Q: A tryptophan stands out among the charged and polar residues of this site on a PemK-like, MazF-like toxin from a type II toxin-antitoxin system. How does the starting nanobody meet it?

The target is: MNYRAAVSKILTALFRKLTPAKPPAVKQEKPSGRHLEYSPNLDGDADPGEVVWTWVPYEEDASQGKDRPVLVVGRKGRRVLGLMLSSQNERDGQHNWFGLGPGSWDRESRPSWVRLDRVIEVDHTGIRREGAILDRGRFDQVAGKLRKEYGWA

The starting nanobody is: EVQLVESGGGVVQPGRSLRLSCAASGFTDDDDYDHWVRQAPGKGLEWIGNIGYGGSTEYNPSLKSLVTISRDDSTNTLYLQMNSLRAEDTAIYYCARDNGFFSRRSLEFDSWGKGTLVTVSS

This is the structural model for those sequences.
């Protein structure tokens, strides 16, 4: 069991009903440092194009979070930039979520969605890799939307 | 950590219905799934079904006609309704929670309750 996942779940339910986070409705971000890349086979570290597992803080309470699959989409210095995934079909049709369909990151082969409006900076020492890669075709669709609507270069 | 506590177990006659509850304490994320799992005497764990954030349910096909899972978000309580109970439904019933990428085959869930015993007997 992941020690950090166990610690993070104790406090999260109390805040969810009281202070729901407002996601950004439209990109109004300063895009400095957000460069997209697809290079899933670099040695040693997690690479853009991989889906990895890492700790993601809750927007409602950043002192809490859980392990989630995260699509790596770029780099920022010694960290990677990623977007979290969800398997909840309620995400279908939501403007900040993009449908990926199934992939090897989910042993049950359920459809997944990637969240476009929340960028996660991750230190590579906090990443667990299982070799899941999003194909170039689907990655390019995500990247296209990120450039068009979310200010990525 | 989320704490999960089952209740509502006990002795029930065949053919009757029973509703189990699972009280969760702690934060519920919109990507969490809540599950019911049971273990009959001398048997392995059997996944019953789950419920996701929006109320969507999935069921073990062999049990789908016999059970209903629901959740009351205002009280953070998960329910398992069981109908037309039979002796083979005697088991310890557990609730469990995972981060939304569970495996039904391995039952690798992040949190488990202690279980509640249901005995179907005359």
């Amino acid at each position: 069991m992941n020690y950090r996942a166990a610690v993070s779940k104790i406090l999260t339910a109390l805040f969810r009903k009281l202070t729901p986070a407002k996601p950004p409705a439209v990109k109004q971000e300063k895009p400095s440092g957000r460069h997209l890349e697809y290079s899933p086979n670099l040695d040693g570290d997690a690479d853009p194009g991989e889906v990895v597992w890492t700790w993601v803080p809750y927007e409602e309470d950043a002192s809490q979070g859980k392990d989630r699959p995260v699509l790596v989409v770029g780099r920022k210095g010694r960290r990677v930039l990623g977007l979290m995934l969800s398997s909840q079909n309620e995400r279908d049709g939501q403007h900040n979520w993009f449908g990926l369909g199934p992939g090897s990151w989910d042993r049950e082969s359920r459809p997944s969605w990637v969240r476009l409006d929340r960028v996660i900076e991750v230190d590579h020492t906090g990443i667990r890799r299982e070799g899941a890669i999003l194909d170039r075709g689907r990655f390019d669709q995500v990247a296209g939307k990120l450039r068009k609507e979310y200010g990525w270069a | 950590e989320v704490q999960l506590v089952e209740s509502g177990g006990g002795v029930v006659q065949p053919g009757r219905s029973l509703r189990l509850s699972c009280a969760a304490s702690g934060f519920t994320d919109d990507d969490d799934y809540d599950h019911w799992v049971r273990q009959a005497p001398g048997k392995g764990l059997e996944w019953i079904g789950n419920i996701g954030y929006g109320g969507s349910t999935e069921y073990n096909p062999s049990l789908k006609s016999l059970v209903t899972i629901s959740r009351d978000d205002s009280t953070n309580t998960l329910y398992l309704q069981m109908n037309s109970l039979r002796a083979e439904d005697t088991a310890i019933y557990y609730c469990a929670r995972d981060n939304g990428f569970f495996s039904r085959r391995s039952l690798e869930f992040d949190s488990w309750g202690k279980g509640t015993l249901v005995t179907v007997s005359s």

A: Binder Phe101, in CDR3, rests against that tryptophan, target Trp53, and against target Pro69, Leu85, Ser86, Ser87 and Asp106. Binder Asn99 also touches the tryptophan. In CDR1, an acidic run from Asp29 to Asp32 forms salt bridges with target Lys66, Arg68 and Arg91. Every structure and effect here is computed, without experimental confirmation.

Q: What do Phe102→Tyr and Glu108→Asp do together in the binder's CDR3?

A: They are predicted to be neutral, so the start remains the incumbent, the best design so far. The shorter acid keeps its salt bridge to target Arg107, but the tyrosine lacks the phenylalanine's backbone hydrogen bond to target Arg110. The pose shifts, and binder Arg104 loses its salt bridge to target Glu108, at no evident net cost.

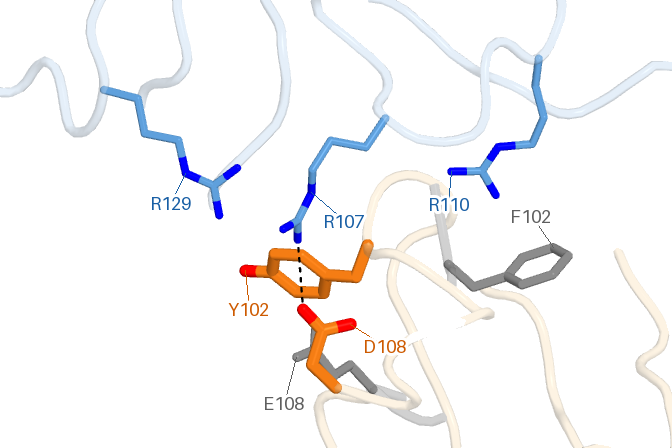
Binder Phe102→Tyr and Glu108→Asp, old side chains gray and new ones orange, with target Arg107, Arg110 and Arg129 in blue. Dashes in these pictures mark polar contacts in a single prediction; the text counts only contacts that most of the models share.

Q: What about Asp29→Asn in CDR1 with Gly100→Asn in CDR3?

A: This mutant is predicted to weaken binding greatly. Binder Asp29 pairs with target Lys66 and Arg68, while the glycine's backbone hydrogen-bonds to target Ser87 and Arg110. The mutations remove a charge and add bulk, but no reliable pose emerges to show which matters.

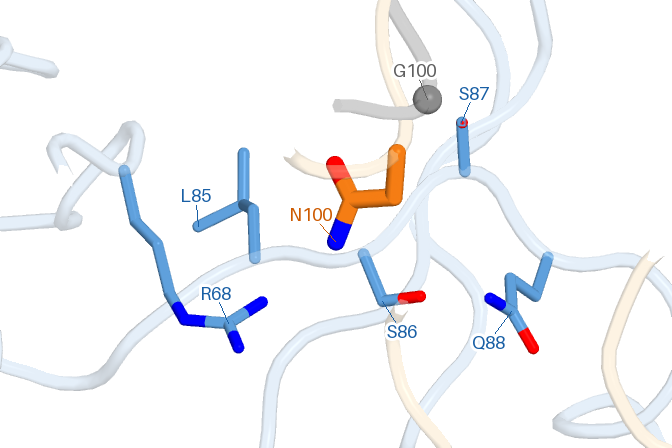
Binder Gly100→Asn with target Arg68, Leu85, Ser86, Ser87 and Gln88.

Q: And Phe101→Trp with Arg105→Pro, both in CDR3?

A: The pair is predicted to be deleterious. It enlarges the ring beside target Trp53 and replaces an arginine that only grazes target Arg107 and Glu108. Crowding or a proline-constrained loop could be responsible, but the mutant's placement is too uncertain to tell.

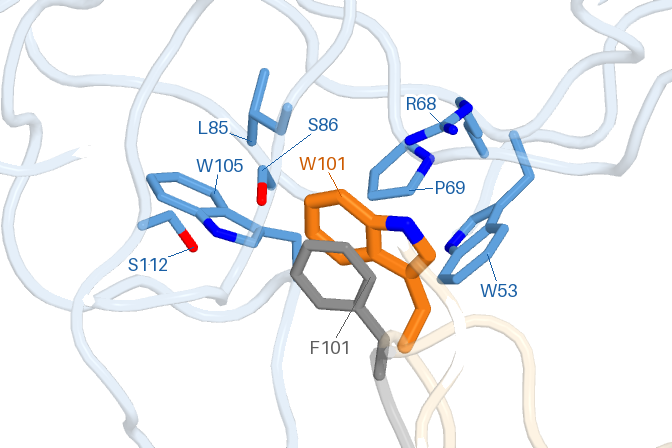
Binder Phe101→Trp, laid onto the earlier pose, with target Trp53, Pro69, Leu85 and Trp105.

Q: How does CDR3 take Gly100→Leu with Phe102→Tyr?

A: The combination is predicted to diminish binding. Both original residues make backbone hydrogen bonds to target Arg110, which larger side chains might disturb. With no dependable model of the new complex, that remains a guess.

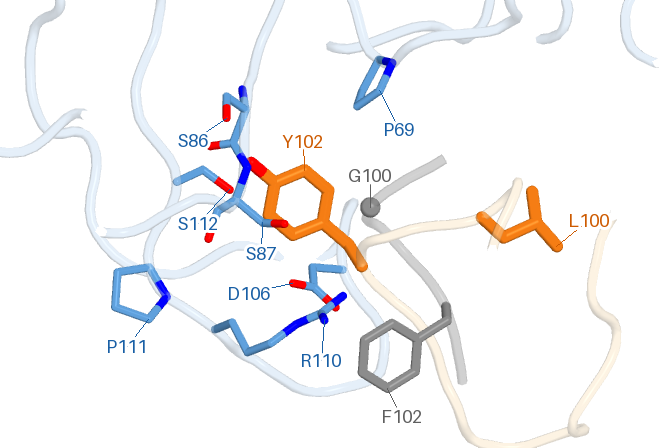
Binder Gly100→Leu and Phe102→Tyr, laid onto the earlier pose, with target Ser87, Asp106 and Arg110.

Q: What happens with Gly100→Arg alone?

A: It is predicted to be tolerated, and the incumbent stays. The glycine's backbone bonds give way to a glancing contact with target Lys66. In a shifted pose, binder Asn99 leaves target Trp53, while binder Ser56 and Phe101 gain hydrogen bonds to target Asn89 and Ser87, respectively. New contacts seem to offset the losses, so glycine is not indispensable here.

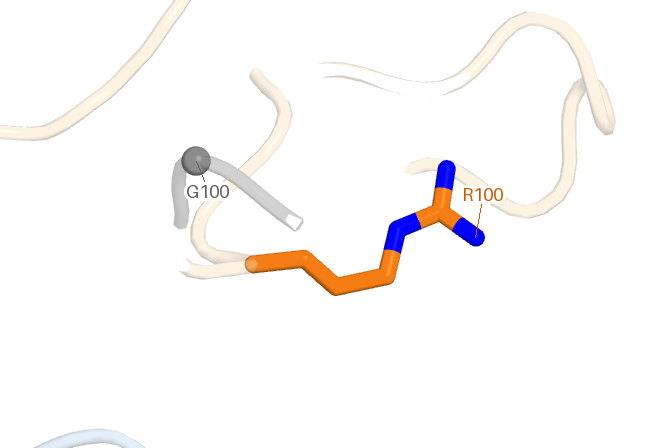
Binder Gly100→Arg, with the old binder laid onto the new pose and no target residue near enough to draw.

Q: What about Asp29→Pro in CDR1 with Arg105→Ser in CDR3?

A: This pair is predicted to strengthen binding greatly, and both mutations enter the incumbent. Proline keeps the packing against target Tyr58 while giving up the salt bridges to target Lys66 and Arg68. Serine, like the arginine it replaces, hardly reaches the target.

Nearby, binder Phe27 gains packing against target Asp61, and binder Asp31 gains target Met84 but loses its salt bridge to target Arg68. Binder Asp30 now lies near the like-charged target Glu60. Proline may brace CDR1 in a shape that packs well, although neither mutation is isolated.

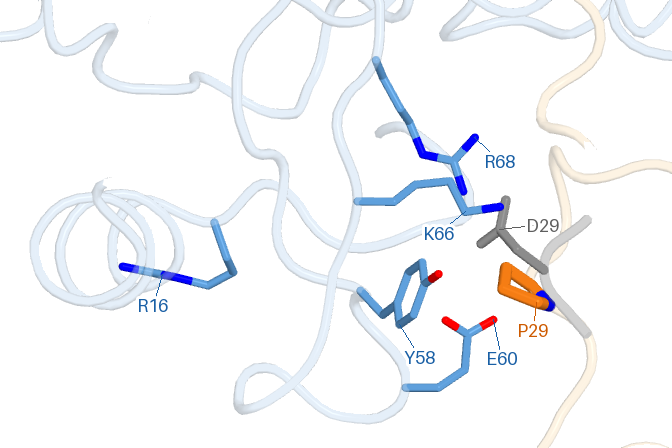
Binder Asp29→Pro with target Tyr58, Glu60, Lys66 and Arg68.

Q: On that incumbent, what does Phe101→Trp do alone?

A: It is predicted to weaken binding. Tryptophan keeps the phenylalanine's packing partners and adds a backbone hydrogen bond to target Arg110. However, binder Asn99 stops packing against target Trp53, as does binder Asp31 against target Ser86. The larger ring may fit at the expense of other contacts.

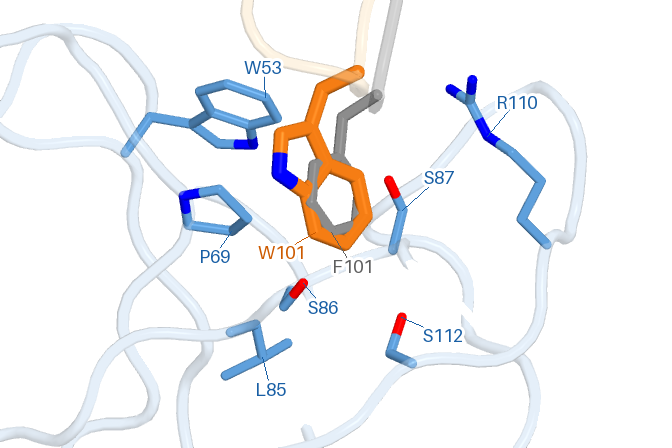
Binder Phe101→Trp with target Trp53, Pro69, Leu85 and Arg110.

Q: And Phe101→His?

A: Histidine is predicted to be severely damaging. The phenylalanine nestles among target Trp53, Pro69, Leu85 and Trp105, whereas the mutant cannot be placed with confidence. A smaller, more polar ring is probably a poor match for those hydrophobic side chains.

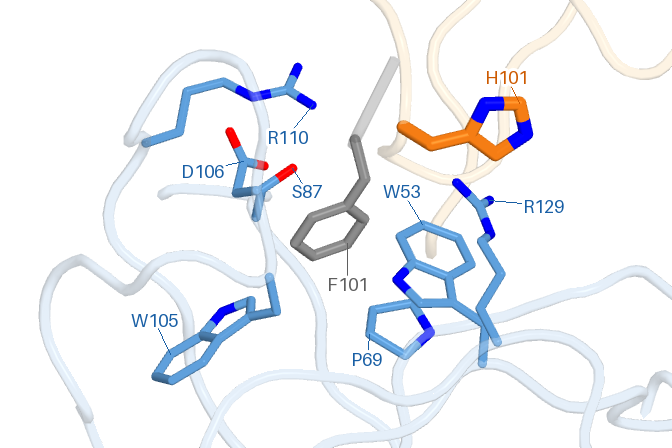
Binder Phe101→His with target Trp53, Pro69, Trp105 and Asp106.

Q: What comes of Asp30→Glu in CDR1?

A: It is predicted to boost binding and joins the incumbent. Where the aspartate sits near the negative charge of target Glu60, glutamate forms a salt bridge with target Arg91. The extra methylene plausibly lets the same charge trade repulsion for attraction. The gain comes even though binder Phe101 loses contact with target Trp105.

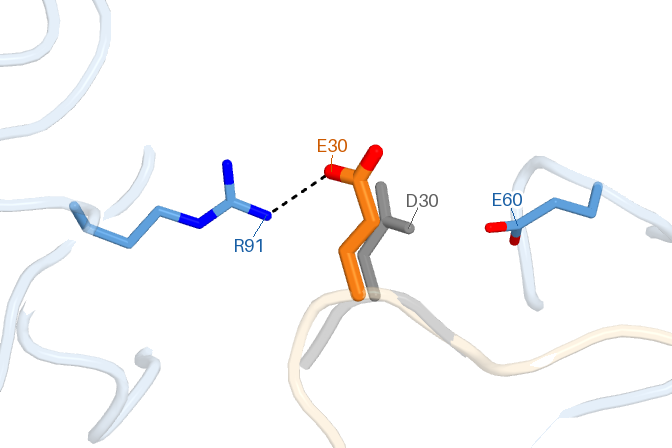
Binder Asp30→Glu with target Glu60 and Arg91.

Q: How does Asp110→Phe fare in CDR3?

A: It is predicted to diminish binding sharply. The aspartate packs against target Lys66 and pairs with its charge, while phenylalanine finds no lasting partner. The pose shifts, and binder Asn99 comes off target Trp53. The lysine appears to need an acid opposite it.

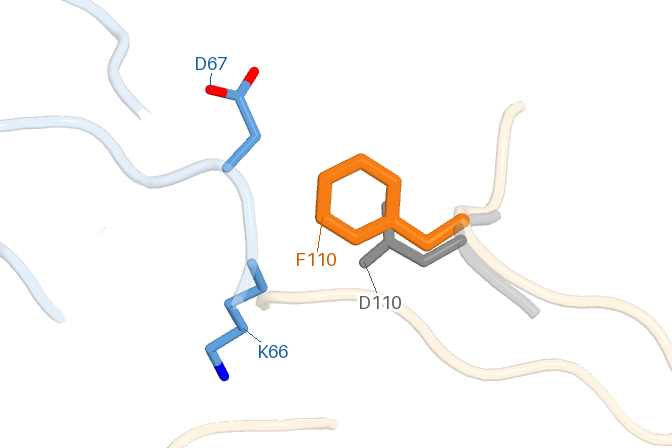
Binder Asp110→Phe with target Lys66 and Asp67.

Q: What if Phe101→Trp comes with Asp110→Ala?

A: Together they are predicted to be strongly deleterious. Tryptophan again keeps the ring's contacts and adds a backbone bond to target Arg110, but alanine loses the hold on target Lys66. The pose moves, and binder Asp32 also stops packing against that lysine. Either mutation may contribute, though losses with both small and large replacements for binder Asp110 suggest that its charge matters.

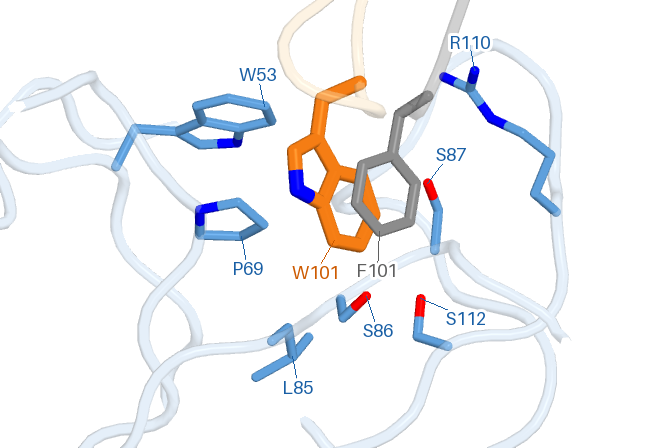
Binder Phe101→Trp, with the old binder laid onto the new pose, beside target Trp53, Pro69 and Arg110.

Q: What does Gly55→Arg do in CDR2?

A: This one is predicted to be neutral and is not carried forward. The glycine only brushes target Glu90, and arginine makes no consistent contact. An opposite charge nearby does not guarantee a salt bridge.

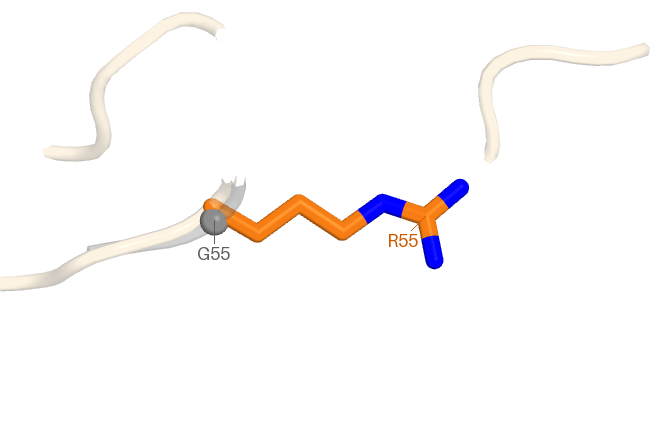
Binder Gly55→Arg, with no target residue close enough to draw.

Q: And Asn99→Asp in CDR3?

A: The mutation is predicted to be damaging. Packing against target Trp53 survives, but the hydrogen bond to the backbone of target Asp67 is lost, and a backbone bond to target Ser87 appears. Binder Asp32 also loses its packing against target Lys66. An amide can donate a hydrogen bond where a carboxylate cannot, which may explain the preference.

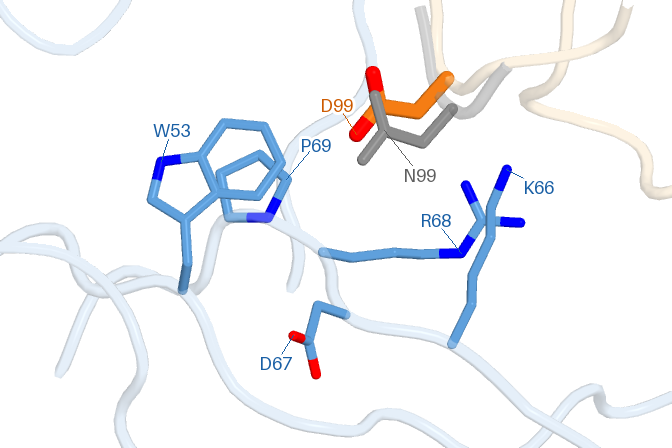
Binder Asn99→Asp with target Trp53, Lys66 and Asp67.

Q: What about Glu30→Gln with Asp31→His in CDR1?

A: This mutant is predicted to weaken binding markedly. Both acids pair with target Arg91, and the aspartate also hydrogen-bonds to target Ser86 and Gln88. Removing their charges probably undoes that anchor, but there is no trustworthy new pose, and the two effects cannot be separated.

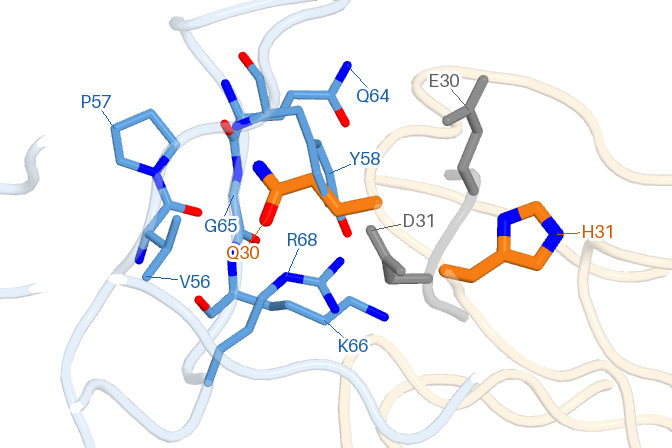
Binder Glu30→Gln and Asp31→His, laid onto the earlier pose, with target Tyr58, Lys66 and Arg68.

Q: How does Asp98→Ala turn out in CDR3?

A: It is predicted to be highly deleterious. Both residues merely skim target Lys66, so direct contacts do not explain the result. Elsewhere, binder Asn99 loses its bond to target Asp67, and binder Glu30 and Arg104 approach like charges at target Glu59 and Arg110. The aspartate may support the loop's shape.

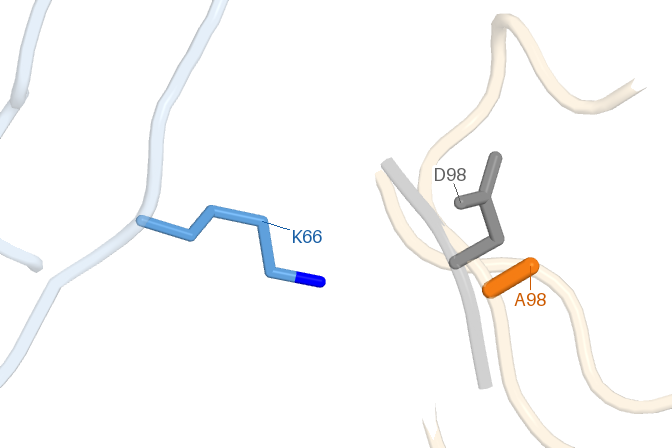
Binder Asp98→Ala with target Lys66.

Q: What does Phe101→Trp do alone, now that the binder carries Glu30?

A: Here it is predicted to diminish binding greatly. Tryptophan adds packing against target Trp105 and a backbone bond to target Arg110, but binder Asp31 loses packing against target Gln88, and binder Asn99 again leaves target Trp53. That recurring loss suggests the bulkier ring displaces its neighbor.

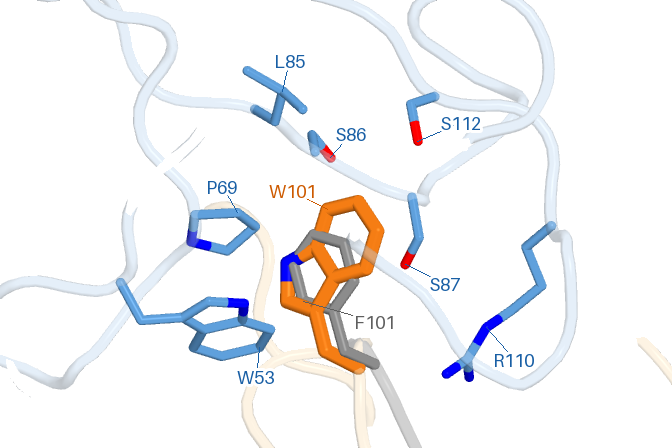
Binder Phe101→Trp, with the old binder laid onto the new pose, among target Trp53, Leu85, Ser87 and Arg110.

Q: And Glu30→Asp in CDR1 with Gly52→Asn in CDR2?

A: The pair is predicted to be very damaging. Asparagine hydrogen-bonds to target Gln88 and Glu90, where glycine scarcely makes contact. The shortened acid still pairs with target Arg91 but again lies near target Glu60, and binder Asp32 loses packing against target Lys66. Renewed repulsion may explain part of the loss, while the asparagine's share is unknown.

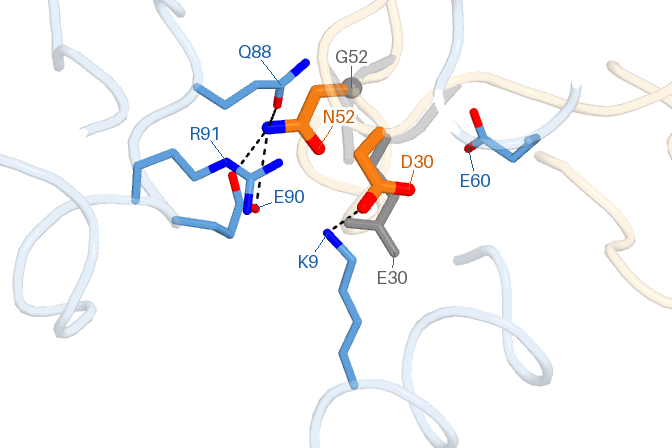
Binder Glu30→Asp and Gly52→Asn, with the old binder laid onto the new pose, near target Glu60, Gln88, Glu90 and Arg91.

Q: Which design comes out best overall?

A: The one carrying Asp29→Pro, Asp30→Glu and Arg105→Ser. Together these are predicted to strengthen binding greatly over the start, with moderate confidence in the modelled interface.

Its sequence is: EVQLVESGGGVVQPGRSLRLSCAASGFTPEDDYDHWVRQAPGKGLEWIGNIGYGGSTEYNPSLKSLVTISRDDSTNTLYLQMNSLRAEDTAIYYCARDNGFFSRSSLEFDSWGKGTLVTVSS

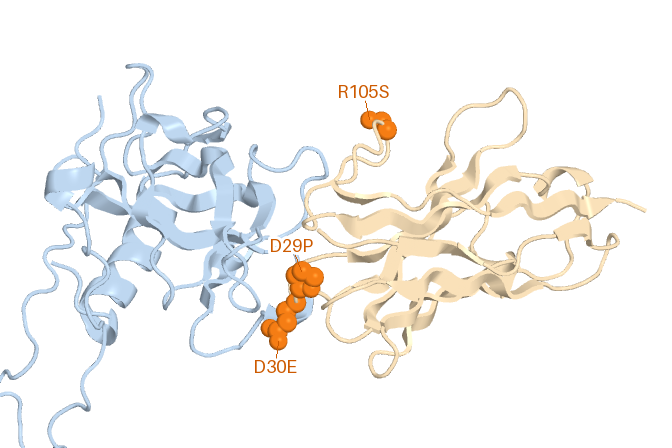
The whole final complex, target pale blue and binder pale orange, with the side chains changed by Asp29→Pro, Asp30→Glu and Arg105→Ser as orange spheres.

Q: What does this target want from a binder?

A: The predictions favor a well-sized aromatic ring supported by carefully placed acids. In CDR3, that means phenylalanine at 101 against target Trp53, Pro69 and Leu85, an amide at 99 for the backbone of target Asp67, and an acid at 110 for target Lys66. Binder Asp98 is favored despite making little contact.

In CDR1, they favor glutamate at 30 and aspartate at 31 facing target Arg91, while the unvaried binder Asp32 pairs with target Lys66 and Arg68. Binder Pro29 against target Tyr58 is favored in combination with binder Ser105.

They argue against tryptophan or histidine at binder position 101, aspartate at 99, removing the acids at 98, at 110 or at 30 and 31 together, and leaving an acid close to target Glu60. They also favor judging each new contact by what changes around it, since added hydrogen bonds can accompany weaker predicted binding.